User: The target is phosphoglycerate mutase from Brevibacterium.

Target sequence: MEIILVRHGESTANAGGVLAGRDDSVELTVTGRTQVREARDLIPELTGDSPAAVFSSPIRRCLMTADELMRPDGSVDASRADPQSAPAARTVLEELSEVHYGEWTGRRIRDLLKEPLWETVRSTPSRARFPGGESLAEVAVRSRAALESACEQAHERGAKAAILVSHGDVIKMMLAHALGMEVDSFQRIAVAPASVSRLVVGKTGSVPPMTVTMLGATARGRRAQARRPGGGR

Starting minibinder: GYTAAENARHLESLRDALNNAPPDPSYLYILIHEHVKDKKLIDQFDDFLDDLKARGLSFDELVDELDDYIDEKIAE

Folding the sequences together gives this model.
Amino acid sequence: MEIILVRHGESTANAGGVLAGRDDSVELTVTGRTQVREARDLIPELTGDSPAAVFSSPIRRCLMTADELMRPDGSVDASRADPQSAPAARTVLEELSEVHYGEWTGRRIRDLLKEPLWETVRSTPSRARFPGGESLAEVAVRSRAALESACEQAHERGAKAAILVSHGDVIKMMLAHALGMEVDSFQRIAVAPASVSRLVVGKTGSVPPMTVTMLGATARGRRAQARRPGGGR
Amino acid sequence: GYTAAENARHLESLRDALNNAPPDPSYLYILIHEHVKDKKLIDQFDDFLDDLKARGLSFDELVDELDDYIDEKIAE
Repeated sequence: MEIILVRHGESTANAGGVLAGRDDSVELTVTGRTQVREARDLIPELTGDSPAAVFSSPIRRCLMTADELMRPDGSVDASRADPQSAPAARTVLEELSEVHYGEWTGRRIRDLLKEPLWETVRSTPSRARFPGGESLAEVAVRSRAALESACEQAHERGAKAAILVSHGDVIKMMLAHALGMEVDSFQRIAVAPASVSRLVVGKTGSVPPMTVTMLGATARGRRAQARRPGGGR
Repeated sequence: GYTAAENARHLESLRDALNNAPPDPSYLYILIHEHVKDKKLIDQFDDFLDDLKARGLSFDELVDELDDYIDEKIAE
């Protein structure tokens, strides 16, 4: 099964340097919506005779991302489509939800970086528990469950690929799992807003069980070139 | 405290990281705190970045402004 992981586009919280958590009022910025439209260039499985099954976190910024992915640039006049089929092509998976950051939710990243718990999140994430929220170990477990559920449901639908729209830490946990990495190593993976990662889930008993074929790619790829130190006077 | 030479080395490390950063505005705070060691300098960079984001700059513009700010702080 081909699995395509998409982090939601830039949100108002990303732009503001705030940890949104499960705040459902946070929306994509104009930039975030543009990023997602551009990310379609990396996902040919969105169109054609047998398009991918689309799964999303229930969080609004992910639902907005999934809906934007599924609306092609030259979109057909949807007013003539069957009204009962409105955004019905996406399936919500609760296990794709953002980390429940508890008391960290809504706080500025610059302030959180000073917390002792930040060092745990950075160096030994398997021991990190957010007060009033989840542990990162619990997130690792449910992210694997989400991957399995999406594979099963996509297979049952006869889809050859599944697109999973989710959040940075959740996607990093899935990628770490696919690479055989320990939870404590997952911070080695970086995924930008609207980035696309790909993995292939082999048949039961396959060796390797999964193969990562794309990691954190964006449609723009990179900033044009690395800057020269001090040379840009 | 850190010497001017030590701070300059930390700021050059930050510059290199900025040039290779994924385009995530939240990540810029992380890079500042990982590479800059002087607490006063960290606060100055955080305040500068807050002011930039209040102006609605794009990620590339944020990085360009931070790069110029690095030059200013090295020259001090």

Advisor: All structures and binding effects here are computed predictions, not measurements.

User: Binder Asp46 lies against target Arg110 and forms a salt bridge with it. What does Asp46 to Phe do?

Advisor: It is predicted to be beneficial, and this mutant becomes the reference. The ring rests on target Arg110 and Leu113, the binder shifts, and its His33 gains a hydrogen bond to the Leu113 backbone. Added nonpolar contact probably outweighs the lost charge pair.

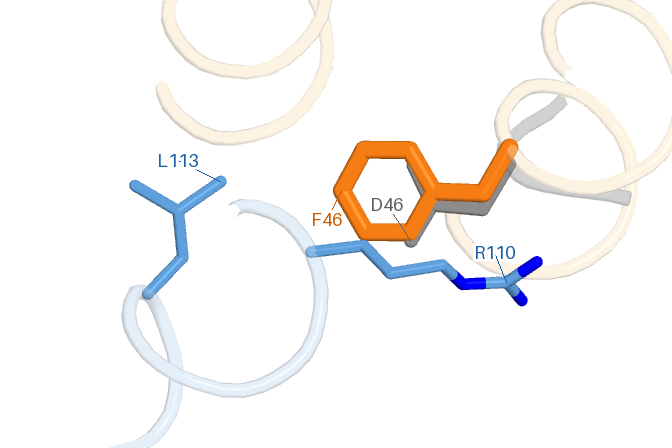
Binder Asp46 to Phe, with the old side chain gray, the new one orange, and target Arg110 and Leu113 blue. In every panel, a dashed line is a polar contact in that particular model; only those that persist from model to model count as bonds in the text.

User: Binder Asp60 pairs with target Arg223. What about Asp60 to His?

Advisor: The prediction is neutral, so the reference stands. Histidine only grazes target Arg227, suggesting that the salt bridge is dispensable.

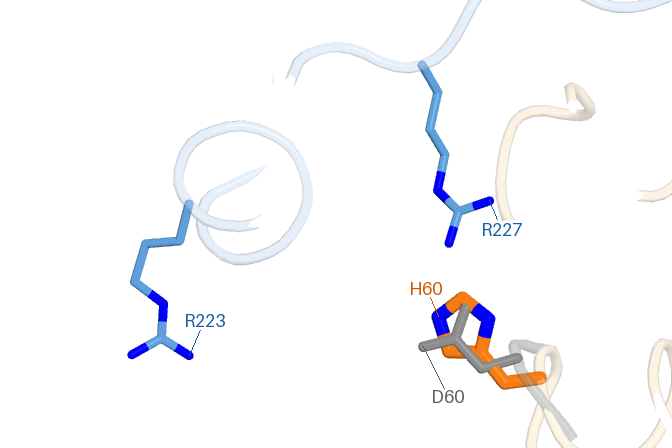
Binder Asp60 to His, with target Arg223 and Arg227.

User: And Asp47 to Phe, where the binder has a salt bridge to target Arg110?

Advisor: This is predicted to be strongly deleterious, and Asp47 stays. The ring hardly reaches Arg110, and binder Tyr29 loses contact with target Ile109. Unlike at position 46, phenylalanine seems to find no packing to repay the lost bridge.

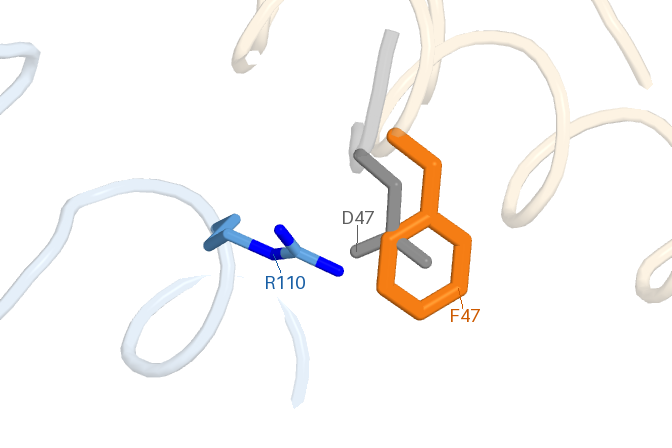
Binder Asp47 to Phe, with target Arg110.

User: Binder Pro25 brushes target Glu10 and Asn14. How does Pro25 to Lys fare?

Advisor: Predicted to be beneficial, it joins Phe46 in the reference. Lysine lies along Glu10 and forms a salt bridge, so the gain likely comes from giving that acid a complementary charge.

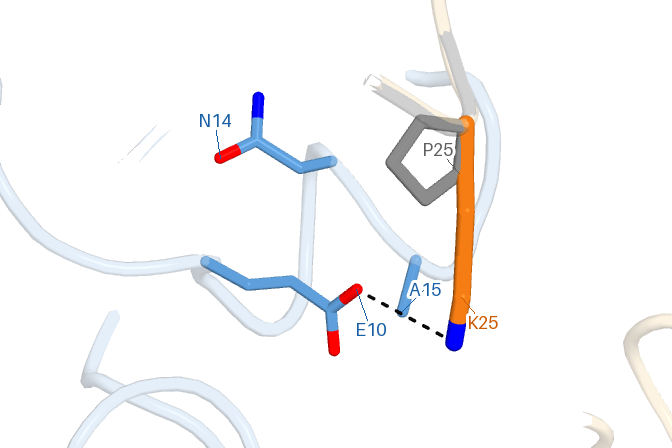
Binder Pro25 to Lys, with target Glu10, Asn14 and Ala15.

User: Binder loop residue Asp24 pairs with target Arg7 and rests on target Pro193. What happens with Asp24 to Ile?

Advisor: The predicted effect is strongly deleterious, so it is dropped. Isoleucine contacts target Val191 and Ala192 in a shifted pose, and binder Ser26 loses its hydrogen bond to the target's Asn14 backbone. Binder Asn19 and Asp60 pick up target Arg227 and Arg223, respectively, but that apparently cannot replace this bond and the Arg7 bridge.

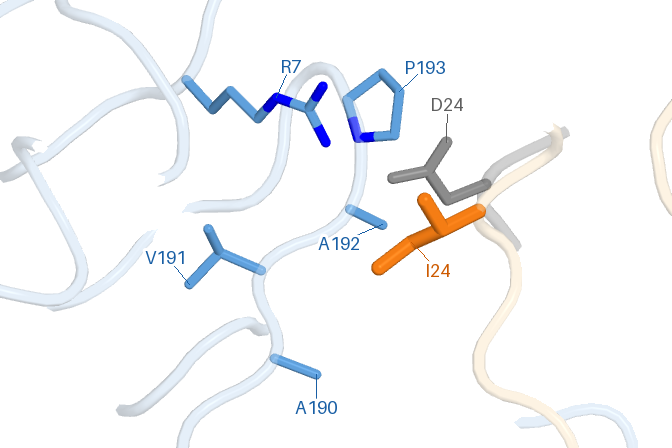
Binder Asp24 to Ile, with target Arg7, Val191, Ala192 and Pro193.

User: In the current reference, binder Asp60 has no consistent target contact. What about Asp60 to Asn?

Advisor: It is predicted to be neutral and is not kept. Asparagine finds no partner either, so this charge appears to matter little.

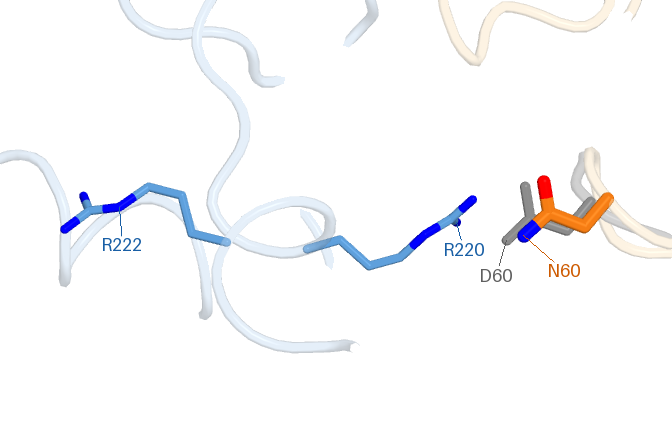
Binder Asp60 to Asn, with target Arg220 and Arg222.

User: What about Lys25 to Arg, at the binder's salt bridge with target Glu10?

Advisor: The swap is predicted to be neutral, and lysine stays. Arginine keeps the bridge and contacts target Ala15, suggesting that either positive side chain serves.

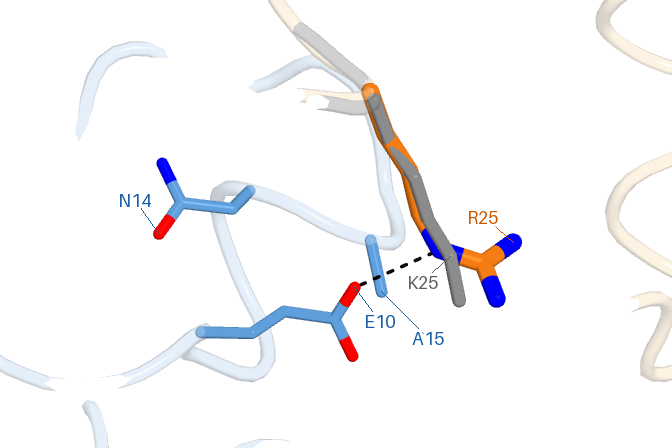
Binder Lys25 to Arg, with target Glu10, Asn14 and Ala15.

User: Leu18, in the binder's first helix, makes no lasting target contact. What does Leu18 to Ala do?

Advisor: A neutral prediction leaves the reference unchanged. Alanine also stays clear of the target, so there is probably little interface to gain or lose.

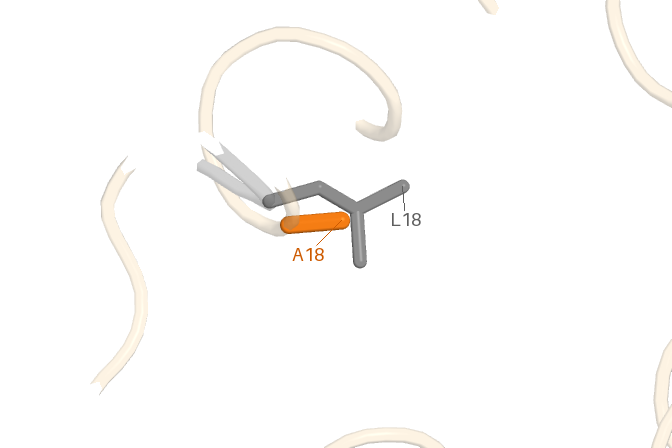
Binder Leu18 to Ala, with no target residue near enough to draw.

User: Binder Lys53 hydrogen-bonds to the target backbone at Asn14 and Ala15 and lies against target Ala15 and Gly16. How about Lys53 to Ala?

Advisor: This substitution is predicted to be beneficial and enters the reference. Alanine just skims Ala15, but the binder repositions, and its Asp60 and Asp64 gain salt bridges to target Arg223 and Arg227, respectively. Removing the long side chain may permit a better overall fit.

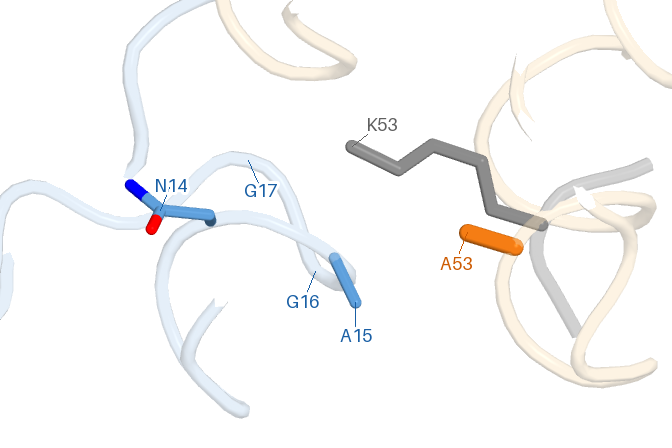
Binder Lys53 to Ala, with target Asn14 through Gly17.

User: Binder Asp47 still pairs with target Arg110. What about Asp47 to Asn?

Advisor: Neutral is the prediction, so aspartate remains. Asparagine hydrogen-bonds to Arg110. Set beside the phenylalanine mutant, this suggests that a polar contact matters more here than a full charge.

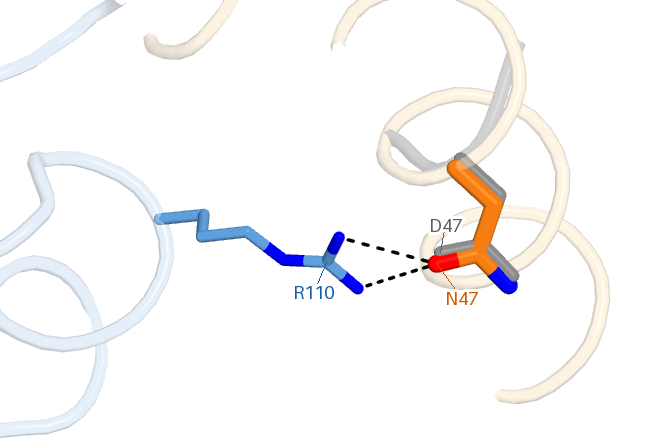
Binder Asp47 to Asn, with target Arg110.

User: Binder Pro22 lightly contacts target Ala190 and Ala192. And Pro22 to Ala?

Advisor: That is predicted to be neutral and is not adopted. The same faint contacts persist, so the loop seems not to need this proline's rigidity.

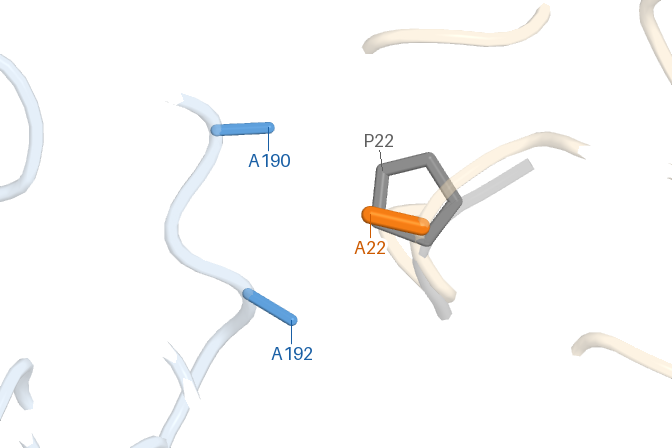
Binder Pro22 to Ala, with target Ala190 and Ala192.

User: Binder Asn19 grazes target Arg223, Gln225 and Gly232. What follows from Asn19 to Glu?

Advisor: The reference holds, as the predicted effect is neutral. Glutamate only brushes target Arg222, and binder Asp64 loses its bridge to target Arg227. An acid merely near arginines apparently adds little.

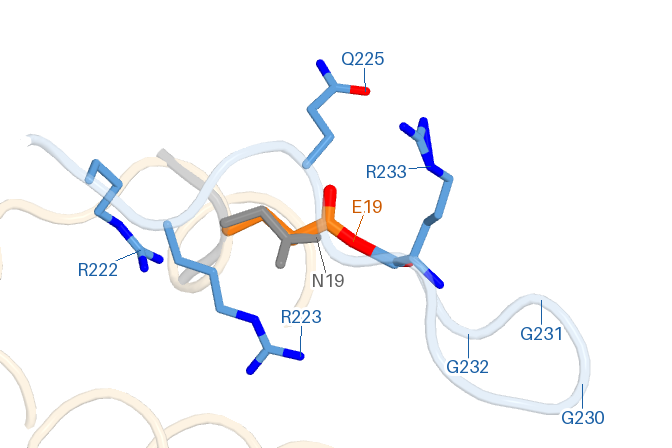
Binder Asn19 to Glu, with target Arg222, Arg223, Gln225 and Gly232.

User: Binder Pro23 sits against target Ala192. How does Pro23 to Glu compare?

Advisor: It is predicted to be neutral, and proline stays. Glutamate makes glancing contacts with target Gln35, Ala192, Pro193 and Arg220, while binder Asp60 loses its bridge to target Arg223. Neither that bridge nor the proline's packing seems essential.

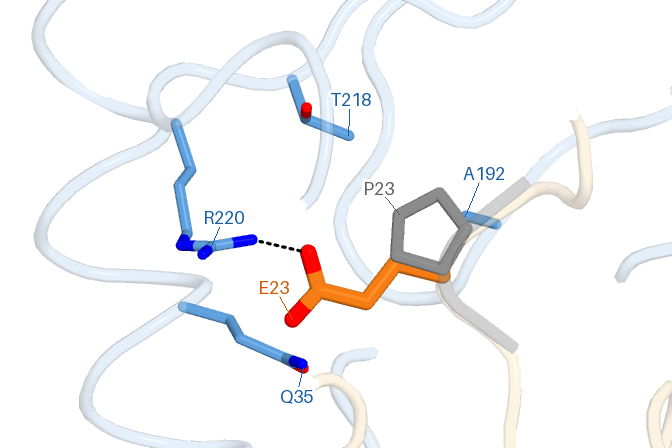
Binder Pro23 to Glu, with target Gln35, Ala192, Thr218 and Arg220.

User: Tyr29, in the binder's second helix, nestles against target Gly17, Ile109 and Arg110. What about Tyr29 to Thr?

Advisor: This mutant is predicted to be strongly deleterious and is discarded. Threonine retains Ile109 and Arg110 but misses Gly17. The binder shifts, its Asp50 gaining a bridge to target Arg108 and its Asp64 losing one to target Arg227. The large ring probably fills space that threonine cannot.

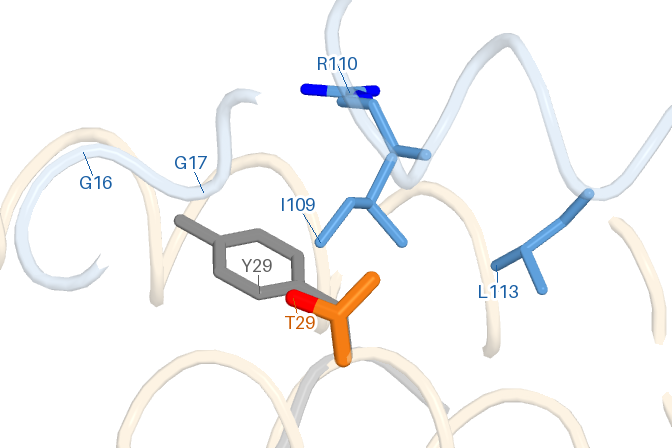
Binder Tyr29 to Thr, with target Gly17, Ile109 and Arg110.

User: And Asp24 to Ser, where the binder meets target Arg7 and Pro193?

Advisor: The prediction is deleterious, so aspartate is retained. Serine scarcely reaches either residue, and binder Ser26 loses its bond to the target's Asn14 backbone. A small hydroxyl side chain seems unable to replace the carboxylate.

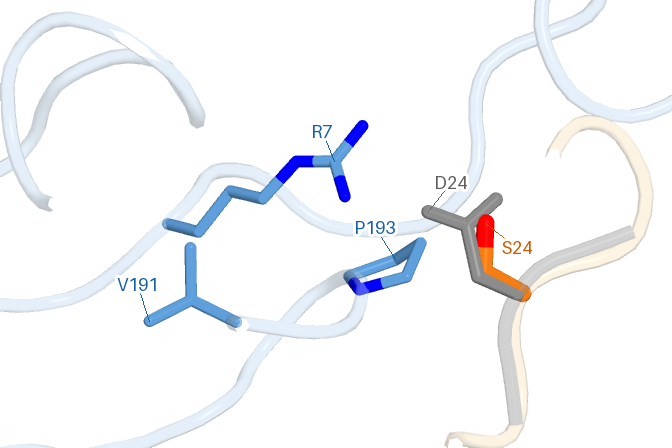
Binder Asp24 to Ser, with target Arg7, Val191 and Pro193.

User: Binder His33 leans on target Leu113. What does His33 to Met do?

Advisor: Its predicted effect is neutral, leaving histidine in place. Methionine covers Leu113 too, though binder Asp60 loses its bridge to target Arg223. Packing, which both side chains supply, is likely what counts.

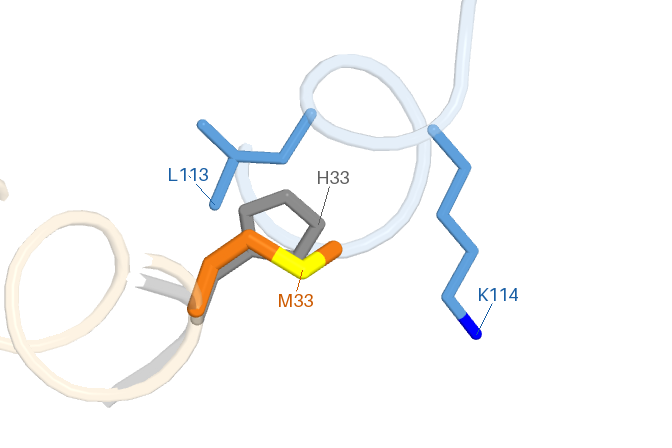
Binder His33 to Met, with target Leu113 and Lys114.

User: Binder Glu12 has a marginal contact with target Arg233. What about Glu12 to Arg?

Advisor: The charge reversal is predicted to be neutral and is not carried forward. Arginine finds no stable partner, and binder Asp64 loses its bridge to target Arg227. The position appears peripheral.

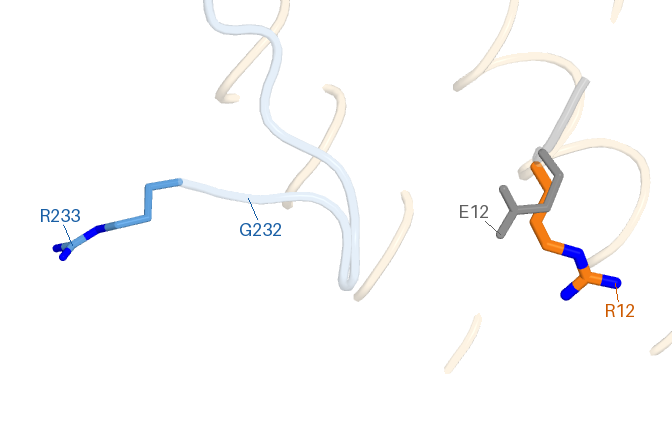
Binder Glu12 to Arg, with target Gly232 and Arg233.

User: How about Asp24 to Leu, again at the binder's contact with target Arg7 and Pro193?

Advisor: Leucine is predicted to be strongly deleterious and is not kept. It still rests on Pro193, but the Arg7 bridge disappears, as does binder Ser26's bond to target Asn14. As with isoleucine, nonpolar contact seems a poor exchange for these polar links.

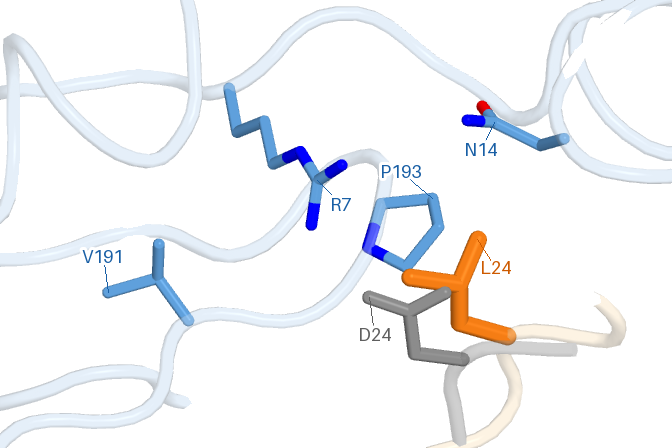
Binder Asp24 to Leu, with target Arg7, Asn14, Val191 and Pro193.

User: Which design is best overall?

Advisor: The reference carrying Asp46 to Phe, Pro25 to Lys and Lys53 to Ala is predicted to be far better than the start, with a confidently modelled interface.

Final sequence: GYTAAENARHLESLRDALNNAPPDKSYLYILIHEHVKDKKLIDQFFDFLDDLAARGLSFDELVDELDDYIDEKIAE

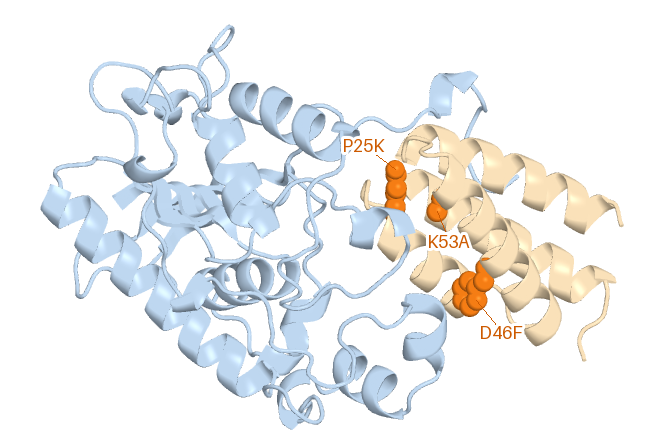
The final complex, with the target pale blue, the binder pale orange, and side chains that differ from the start as orange spheres.

User: What does this target want from a binder?

Advisor: The predictions favor a polar anchor alongside aromatic packing. The anchor is binder Asp24, which pairs with target Arg7 and seems to hold binder Ser26 on the target backbone. Next to it, lysine or arginine at binder position 25 complements target Glu10.

For packing, they favor binder Tyr29 and Phe46 around target Ile109, Arg110 and Leu113, with histidine or methionine at binder position 33. Binder position 47 is best given aspartate or asparagine to engage Arg110, and at position 53 small alanine is preferred to lysine.

Binder Asp60, Asp64, Asp67 and Asp68 pair with arginines in the target's tail, although the first two bridges come and go with little predicted effect. The changes to avoid are replacing the binder's Asp24, especially with a hydrophobic residue, shrinking its Tyr29, and putting a bulky nonpolar ring at its position 47.